# Side-chain changes in a minibinder against purine nucleoside phosphorylase

The target was a protein identified as purine nucleoside phosphorylase. Its binding site centred on a helix carrying T80, A81, A82, V84, A85, H88 and R89. Around this lay the loop residue D78, the strand residue R70, and two short stretches, A43 to G46 and V64 to G67.

Target sequence: MDSVLVSACLRGVPCRFDGRAKASAEVDAAVAGRDVVSFCPEAAGGLPTPRRPAELVGGDGHDVLDGGARVVEDTGRDVTAAFVAGAHRALAAARASGCTEALLMPRSPSCGRGAVHDGSFGGELVAGDGVTAALFERNGIRVRPAPGA

The starting design was a 92-residue minibinder that faced this site with its β-strands and adjoining loops.

Starting sequence: NNVRFRELSSDPDLSVYEFTFSLQGISYRALVVDFLNENGERRFAFFLSGDNGDMATFEFDKDYRLVDVDFKDPEPLAAKLREILKEFLAQQ

Computed backbone of the complex, before any changes:
């Protein structure tokens, strides 16, 4: 059994921006029998809990990594560097434990896979990946959005 | 005295390096994000994790001015990071 990295809030750690966890029986079932590394990229980037909600602006996580897009809180505060630092810390954690796969929180500006919010703070979704999801895919770690989240 | 910077990623507008240092008996694992902000100004954001459990964030401009910080009693670390930033830029 190889190790899998899982967003910490999906394993019951109360590290979401609103201070809540999103523990999920479906996630627990999906990783049963595997070694799990629980990790919160946003906390690892030095962001507090609780914190203001943030969305990707000007592109998705790939564009952030290329320097062309930003992660911005609903107050206008630019938290791009924090998200990038947290993503790299997540990658280091995944590599240290031999993870080739990650199960991440859907739609998050850090962890979303396939869909992220569009930067309007209005609930709208666009195709794209979060910053951590994008970095993982670029580095050979397959990202799947967590089921039931 | 020479800090060793390991490049983690590089792009013309954003690059990330890791390094380590010690100060006042605490060992820090650190990242520096070298990026252009919204106004096209070059910034250096340091993300520190100390072996005592402390986490700290410091941001400097290209003239070594501290433009943002999230840490209690920042001055010993700010002074050390300013020295490290000078070394980082000298190695460019």
């Amino acid at each position: 059994m190889d190790s899998v990295l899982v967003s910490a809030c999906l394993r019951g750690v109360p590290c979401r921006f609103d201070g809540r966890a999103k523990a999920s029986a479906e996630v627990d079932a999906a990783v049963a029998g595997r070694d799990v590394v629980s990790f919160c990229p946003e906390a690892a980037g030095g962001l507090p809990t609780p914190r203001r909600p943030a969305e990707l602006v000007g592109g998705d996580g790939h564009d952030v990594l290329d320097g062309g897009a930003r992660v911005v809180e609903d107050t206008g505060r630019d938290v791009t560097a924090a998200f990038v630092a947290g993503a790299h810390r997540a990658l280091a954690a995944a590599r240290a434990s031999g993870c080739t796969e990650a199960l991440l929180m859907p739609r998050s500006p850090s962890c979303g896979r396939g869909a992220v919010h569009d930067g309007s703070f209005g609930g709208e979704l666009v195709a794209g990946d979060g910053v951590t999801a994008a970095l993982f895919e670029r580095n050979g770690i397959r990202v799947r959005p967590a089921p039931g989240a | 005295n020479n800090v060793r910077f390991r490049e983690l990623s590089s792009d013309p507008d954003l690059s990330v390096y890791e390094f380590t240092f010690s100060l006042q008996g605490i060992s820090y694992r650190a990242l520096v994000v070298d990026f252009l902000n919204e106004n096209g100004e070059r910034r250096f954001a340091f993300f520190l994790s100390g072996d005592n459990g402390d986490m700290a964030t410091f941001e400097f401009d290209k003239d070594y001015r501290l433009v943002d910080v999230d840490f209690k009693d920042p001055e010993p670390l700010a002074a050390k990071l300013r020295e490290i930033l000078k070394e980082f830029l000298a190695q460019q």

All structures and binding outcomes described here were computed, not measured. Each variant was built on, and compared with, the current lead, meaning the best design up to that point.

## L8S

Replacing L8 with serine in the binder's first strand gave a much lower predicted affinity than the starting design. The leucine had rested against target H88, and the variant could not be placed reliably on the target. Serine was probably too short and polar to cover the histidine ring.

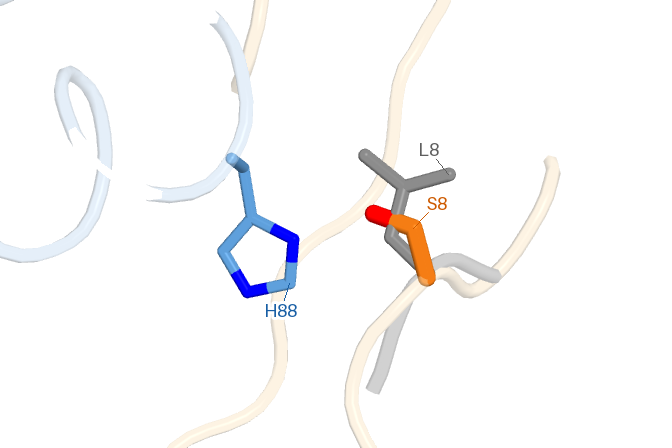
L8S near target H88, with the variant overlaid on the earlier pose; in the close-ups, old side chains are gray, new ones orange and target residues blue. These views use one predicted model apiece and draw its polar contacts as dashes; the text goes by what most predictions agree on, which may be fewer bonds.

## V16L

The V16L variant, altered in the second strand, was far inferior by the score. Binder V16 had also contacted target H88, and with leucine there was no dependable binding mode. The longer side chain may have crowded the helix, or the strand may have missed valine's β-branching.

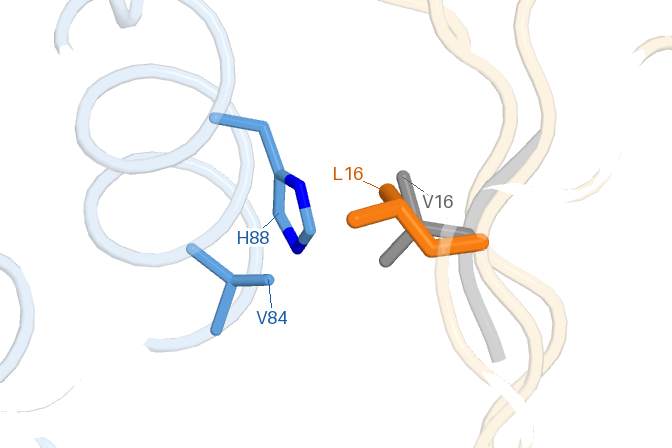
V16L superimposed on the earlier pose, with target V84 and H88.

## E38K/S49R

Together, E38K in a loop and S49R in the fourth strand lowered predicted affinity sharply. Binder E38 had sat near the similarly charged target D78, while S49 had grazed target R89. An arginine at 49 might have repelled R89, but the modelled complex was uncertain and neither mutation was tested alone.

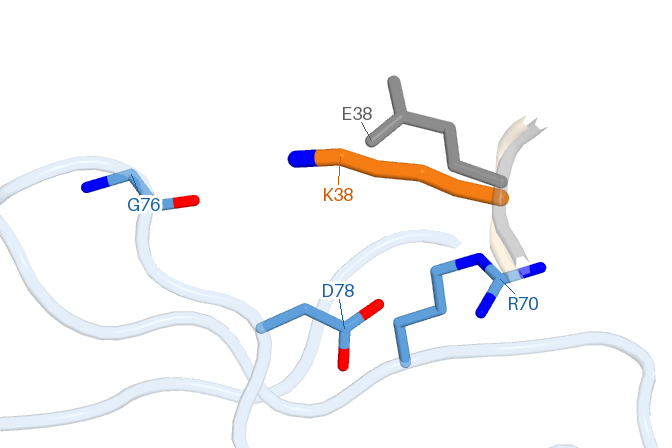
E38K overlaid on the earlier pose, with target R70, G76 and D78.

## D68F

With D68F in the sixth strand, the design was markedly inferior by the score. The aspartate had only brushed target R77, and the variant had no well-defined placement. Losing a favourable charge or exposing an aromatic ring could have mattered, though so slight a contact did not explain so large a drop.

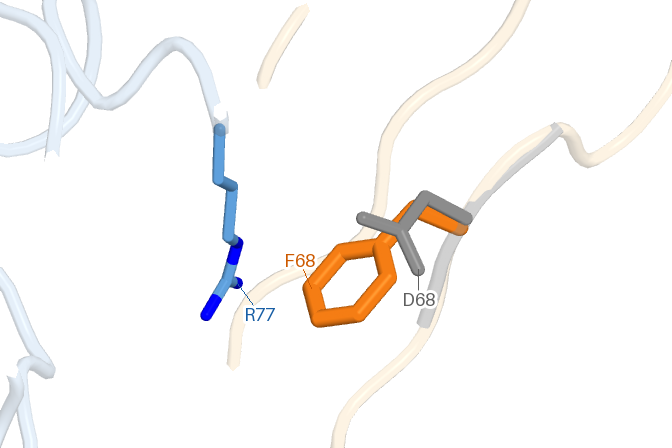
D68F superimposed on the earlier pose, beside target R77.

## S9E

Predicted affinity was much lower after S9E in the first strand. Binder S9 had donated or accepted a hydrogen bond with target H88, and no trustworthy complex emerged with glutamate. A longer, charged side chain presumably fitted poorly where the small hydroxyl had reached the ring.

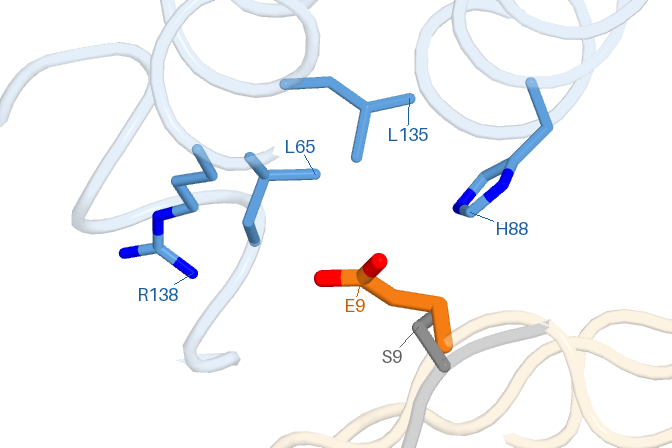
S9E overlaid on the earlier pose, with target L65, H88, L135 and R138.

## L31A

Trimming the third strand's L31 to alanine left the variant far inferior by the score. The leucine had lain across target A85 and R89. The variant's position was unresolved, but a lone methyl group would probably have left a gap against this turn of the helix.

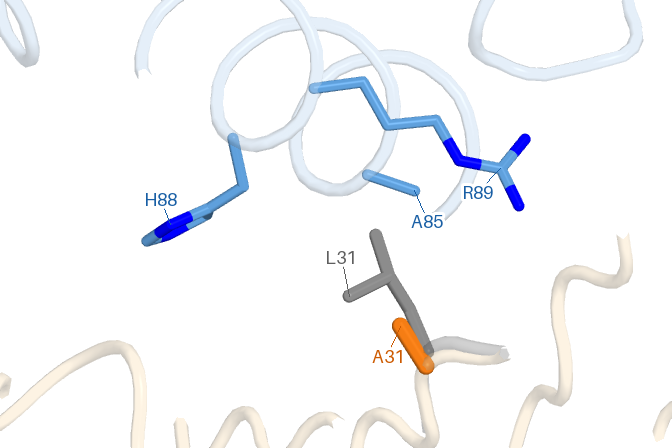
L31A superimposed on the earlier pose, with target A85, H88 and R89.

## A45S

The fourth-strand mutation A45S lowered predicted affinity, though less severely than the preceding changes. Binder A45 had made marginal contact with target A81, and the serine variant could not be positioned with confidence. Its hydroxyl may have lacked a partner beside that nonpolar surface.

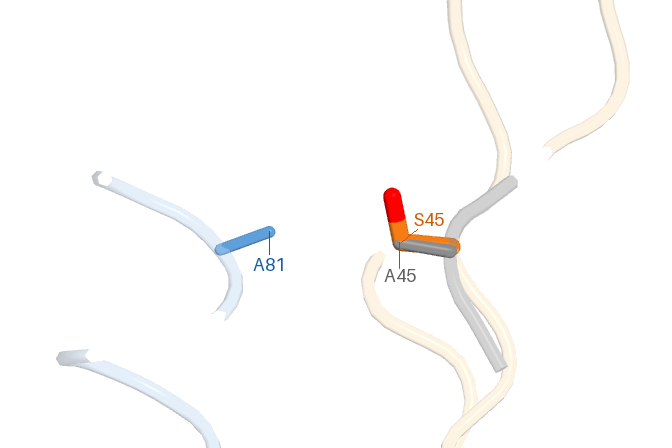
A45S beside target A81.

## V33L

V33L, in the third strand, proved greatly inferior by the score, so the starting design remained the current lead. Binder V33 had sat against target A81, whereas leucine gave no reliable arrangement. As at binder position 16, a compact, β-branched residue seemed to suit the close approach of sheet and helix.

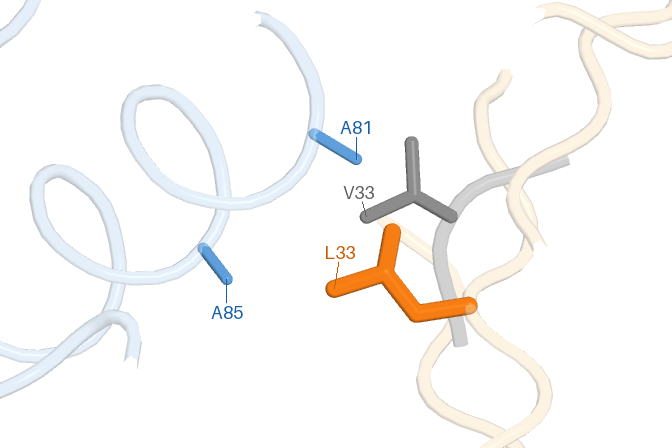
V33L with target A81 and A85.

## R29E

Reversing a third-strand charge with R29E gave a much higher predicted affinity, and this variant became the current lead. Both arginine and glutamate only skimmed target R89, so direct contacts did not account for the gain. A plausible reading was electrostatic: repulsion between two arginines gave way to attraction, which needs no tight contact.

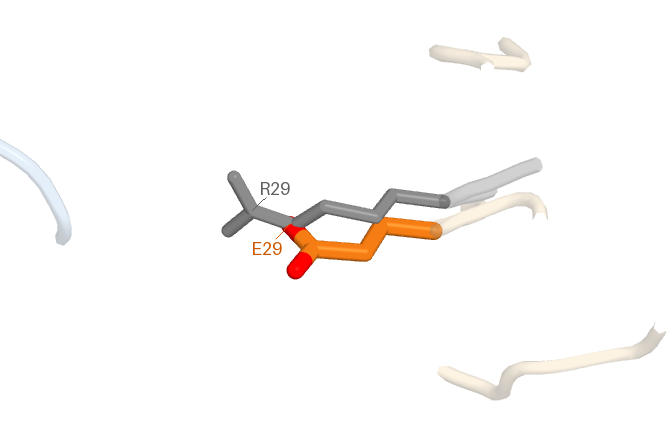
R29E, with no target residue close enough to be drawn.

## D11S

Adding D11S in the first strand made a variant superior by the score, and it was carried forward with R29E. Binder D11 had pressed against target D66, bringing two negative charges together. Serine kept that contact and hydrogen-bonded to the D66 backbone, while the bond from binder S9 to target H88, absent in the R29E model, returned. Relief of repulsion and better hydrogen bonding probably both contributed.

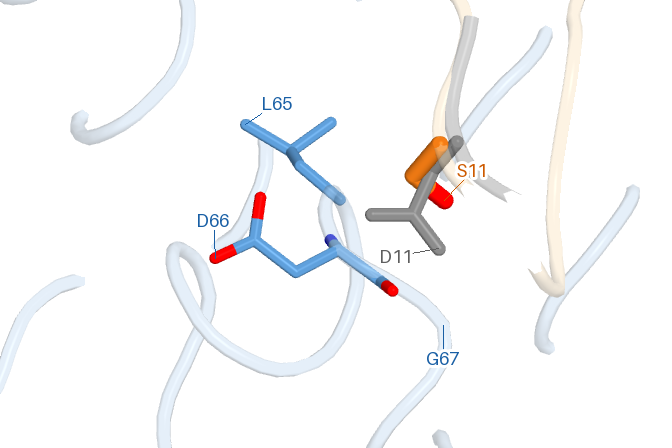
D11S with target L65, D66 and G67.

## L14P

Predicted affinity was essentially unchanged by L14P in the second strand, and the mutation was not kept. Proline preserved the leucine's contact with target V84, and a backbone hydrogen bond formed between binder D13 and target G67. However, binder S9 lost its bond to target H88, and binder S11 lost both its bond and its packing with target D66. The gain and losses apparently balanced.

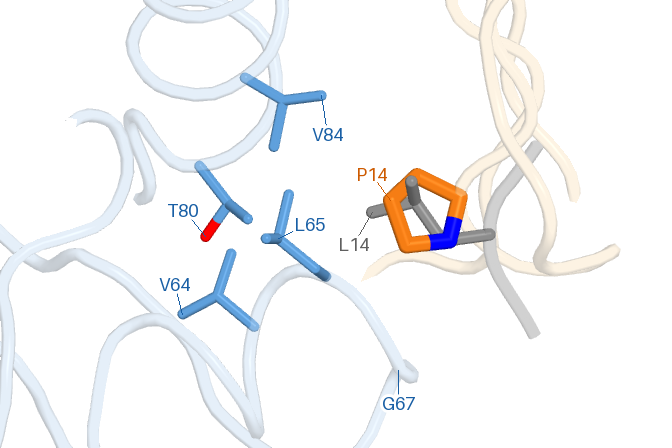
L14P with target V64, L65, G67, T80 and V84.

## L14V

At the same position, L14V was inferior to the current lead by the score. Valine no longer nestled against target V84 and made only glancing contacts with target V64, L65 and G67. Since leucine and proline both reached V84, that contact seemed to matter more than side-chain size alone.

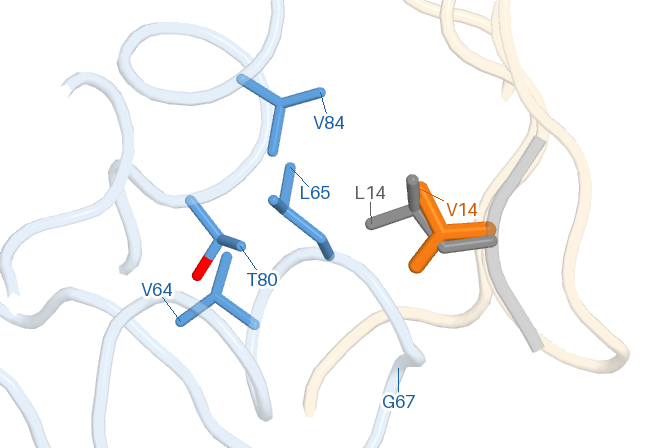
L14V with target V64, L65, G67, T80 and V84.

## D70I

The sixth-strand variant D70I had a lower predicted affinity and was set aside. Binder D70 had lightly touched target G46, and isoleucine added only a faint contact with target R77. These contacts explained little, although an acid may have been preferable near that arginine, as at binder position 68.

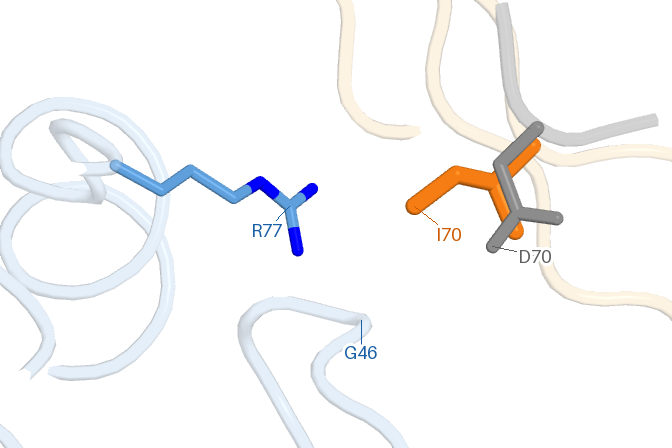
D70I with target G46 and R77.

## D13K/F35R

Combining D13K in a loop with F35R in the third strand produced a design superior by the score, which became the current lead. Binder K13 lay against target G67, as the aspartate had, and binder L14 now also contacted that glycine. Where F35 had rested on target A81, R35 met target T80 and formed a salt bridge with target D78. Added positive charge may have suited the site's acidic edges, but the gain could not be assigned to either mutation alone.

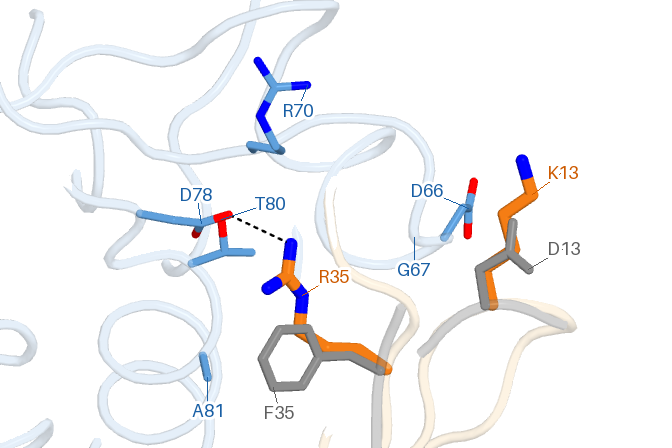
D13K/F35R with target D66, G67, R70, D78, T80 and A81.

## R35M

Exchanging the new arginine through R35M left predicted affinity about level, so the current lead kept R35. Methionine gave up the salt bridge to target D78, retained contact with target T80 and added target A81. Nonpolar packing may have compensated for the charge pair, suggesting that the salt bridge was dispensable.

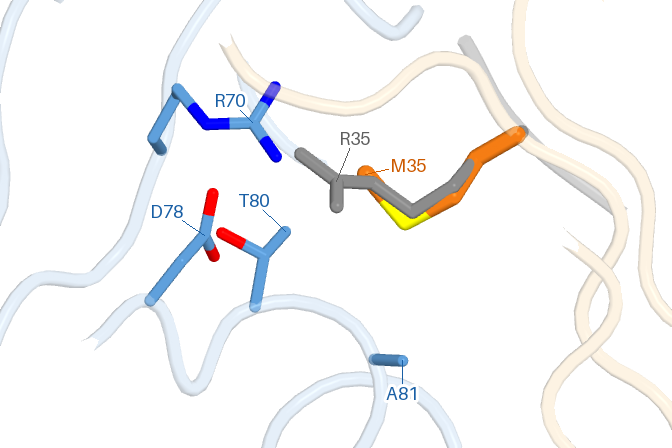
R35M with target R70, D78, T80 and A81.

## D11S/D13K/R29E/F35R

The best design overall carried D11S/D13K/R29E/F35R. It was far superior to the starting design by the score, and its interface was predicted with confidence.

Final sequence: NNVRFRELSSSPKLSVYEFTFSLQGISYEALVVDRLNENGERRFAFFLSGDNGDMATFEFDKDYRLVDVDFKDPEPLAAKLREILKEFLAQQ

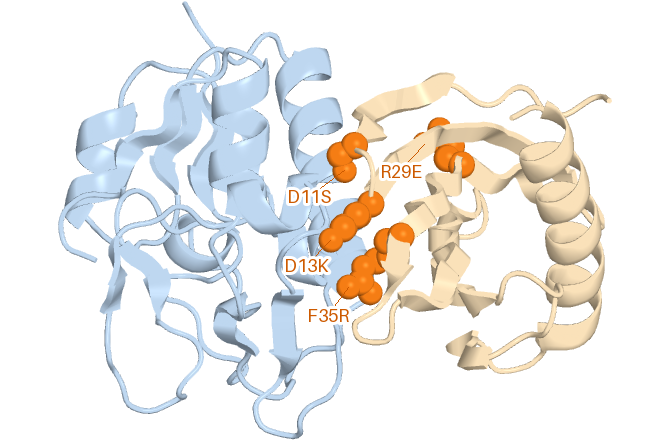
The final complex, with the target pale blue, the binder pale orange and the D11S/D13K/R29E/F35R side chains as orange spheres.

## What the predictions favoured at this site

The predictions favoured a closely fitted nonpolar face against the target helix. Binder L8 and V16 covered target H88, with the small hydroxyl of binder S9 supplying a hydrogen bond. Binder L31 spanned target A85 and R89, binder V33 met target A81 and V84, and leucine or proline at binder position 14 reached V84. Binder F47, never varied, contacted target G45, A81, A82 and A85 and made a backbone hydrogen bond to target R89.

Around this core, the models preferred compatible charges: an acid at binder position 29, towards target R89, and a small neutral hydrogen-bonding residue at 11, beside target D66. With lysine at binder position 13, arginine and methionine served about equally at 35, alongside target T80. The retained binder E38 paired with target R70 in the final model.

The changes to avoid, by these predictions, were shrinking binder L8 or L31, lengthening V16 or V33 to leucine, and placing glutamate at 9, valine at 14 or serine at 45. The E38K/S49R pair was also disfavoured, as were the hydrophobic replacements of the binder's peripheral D68 and D70.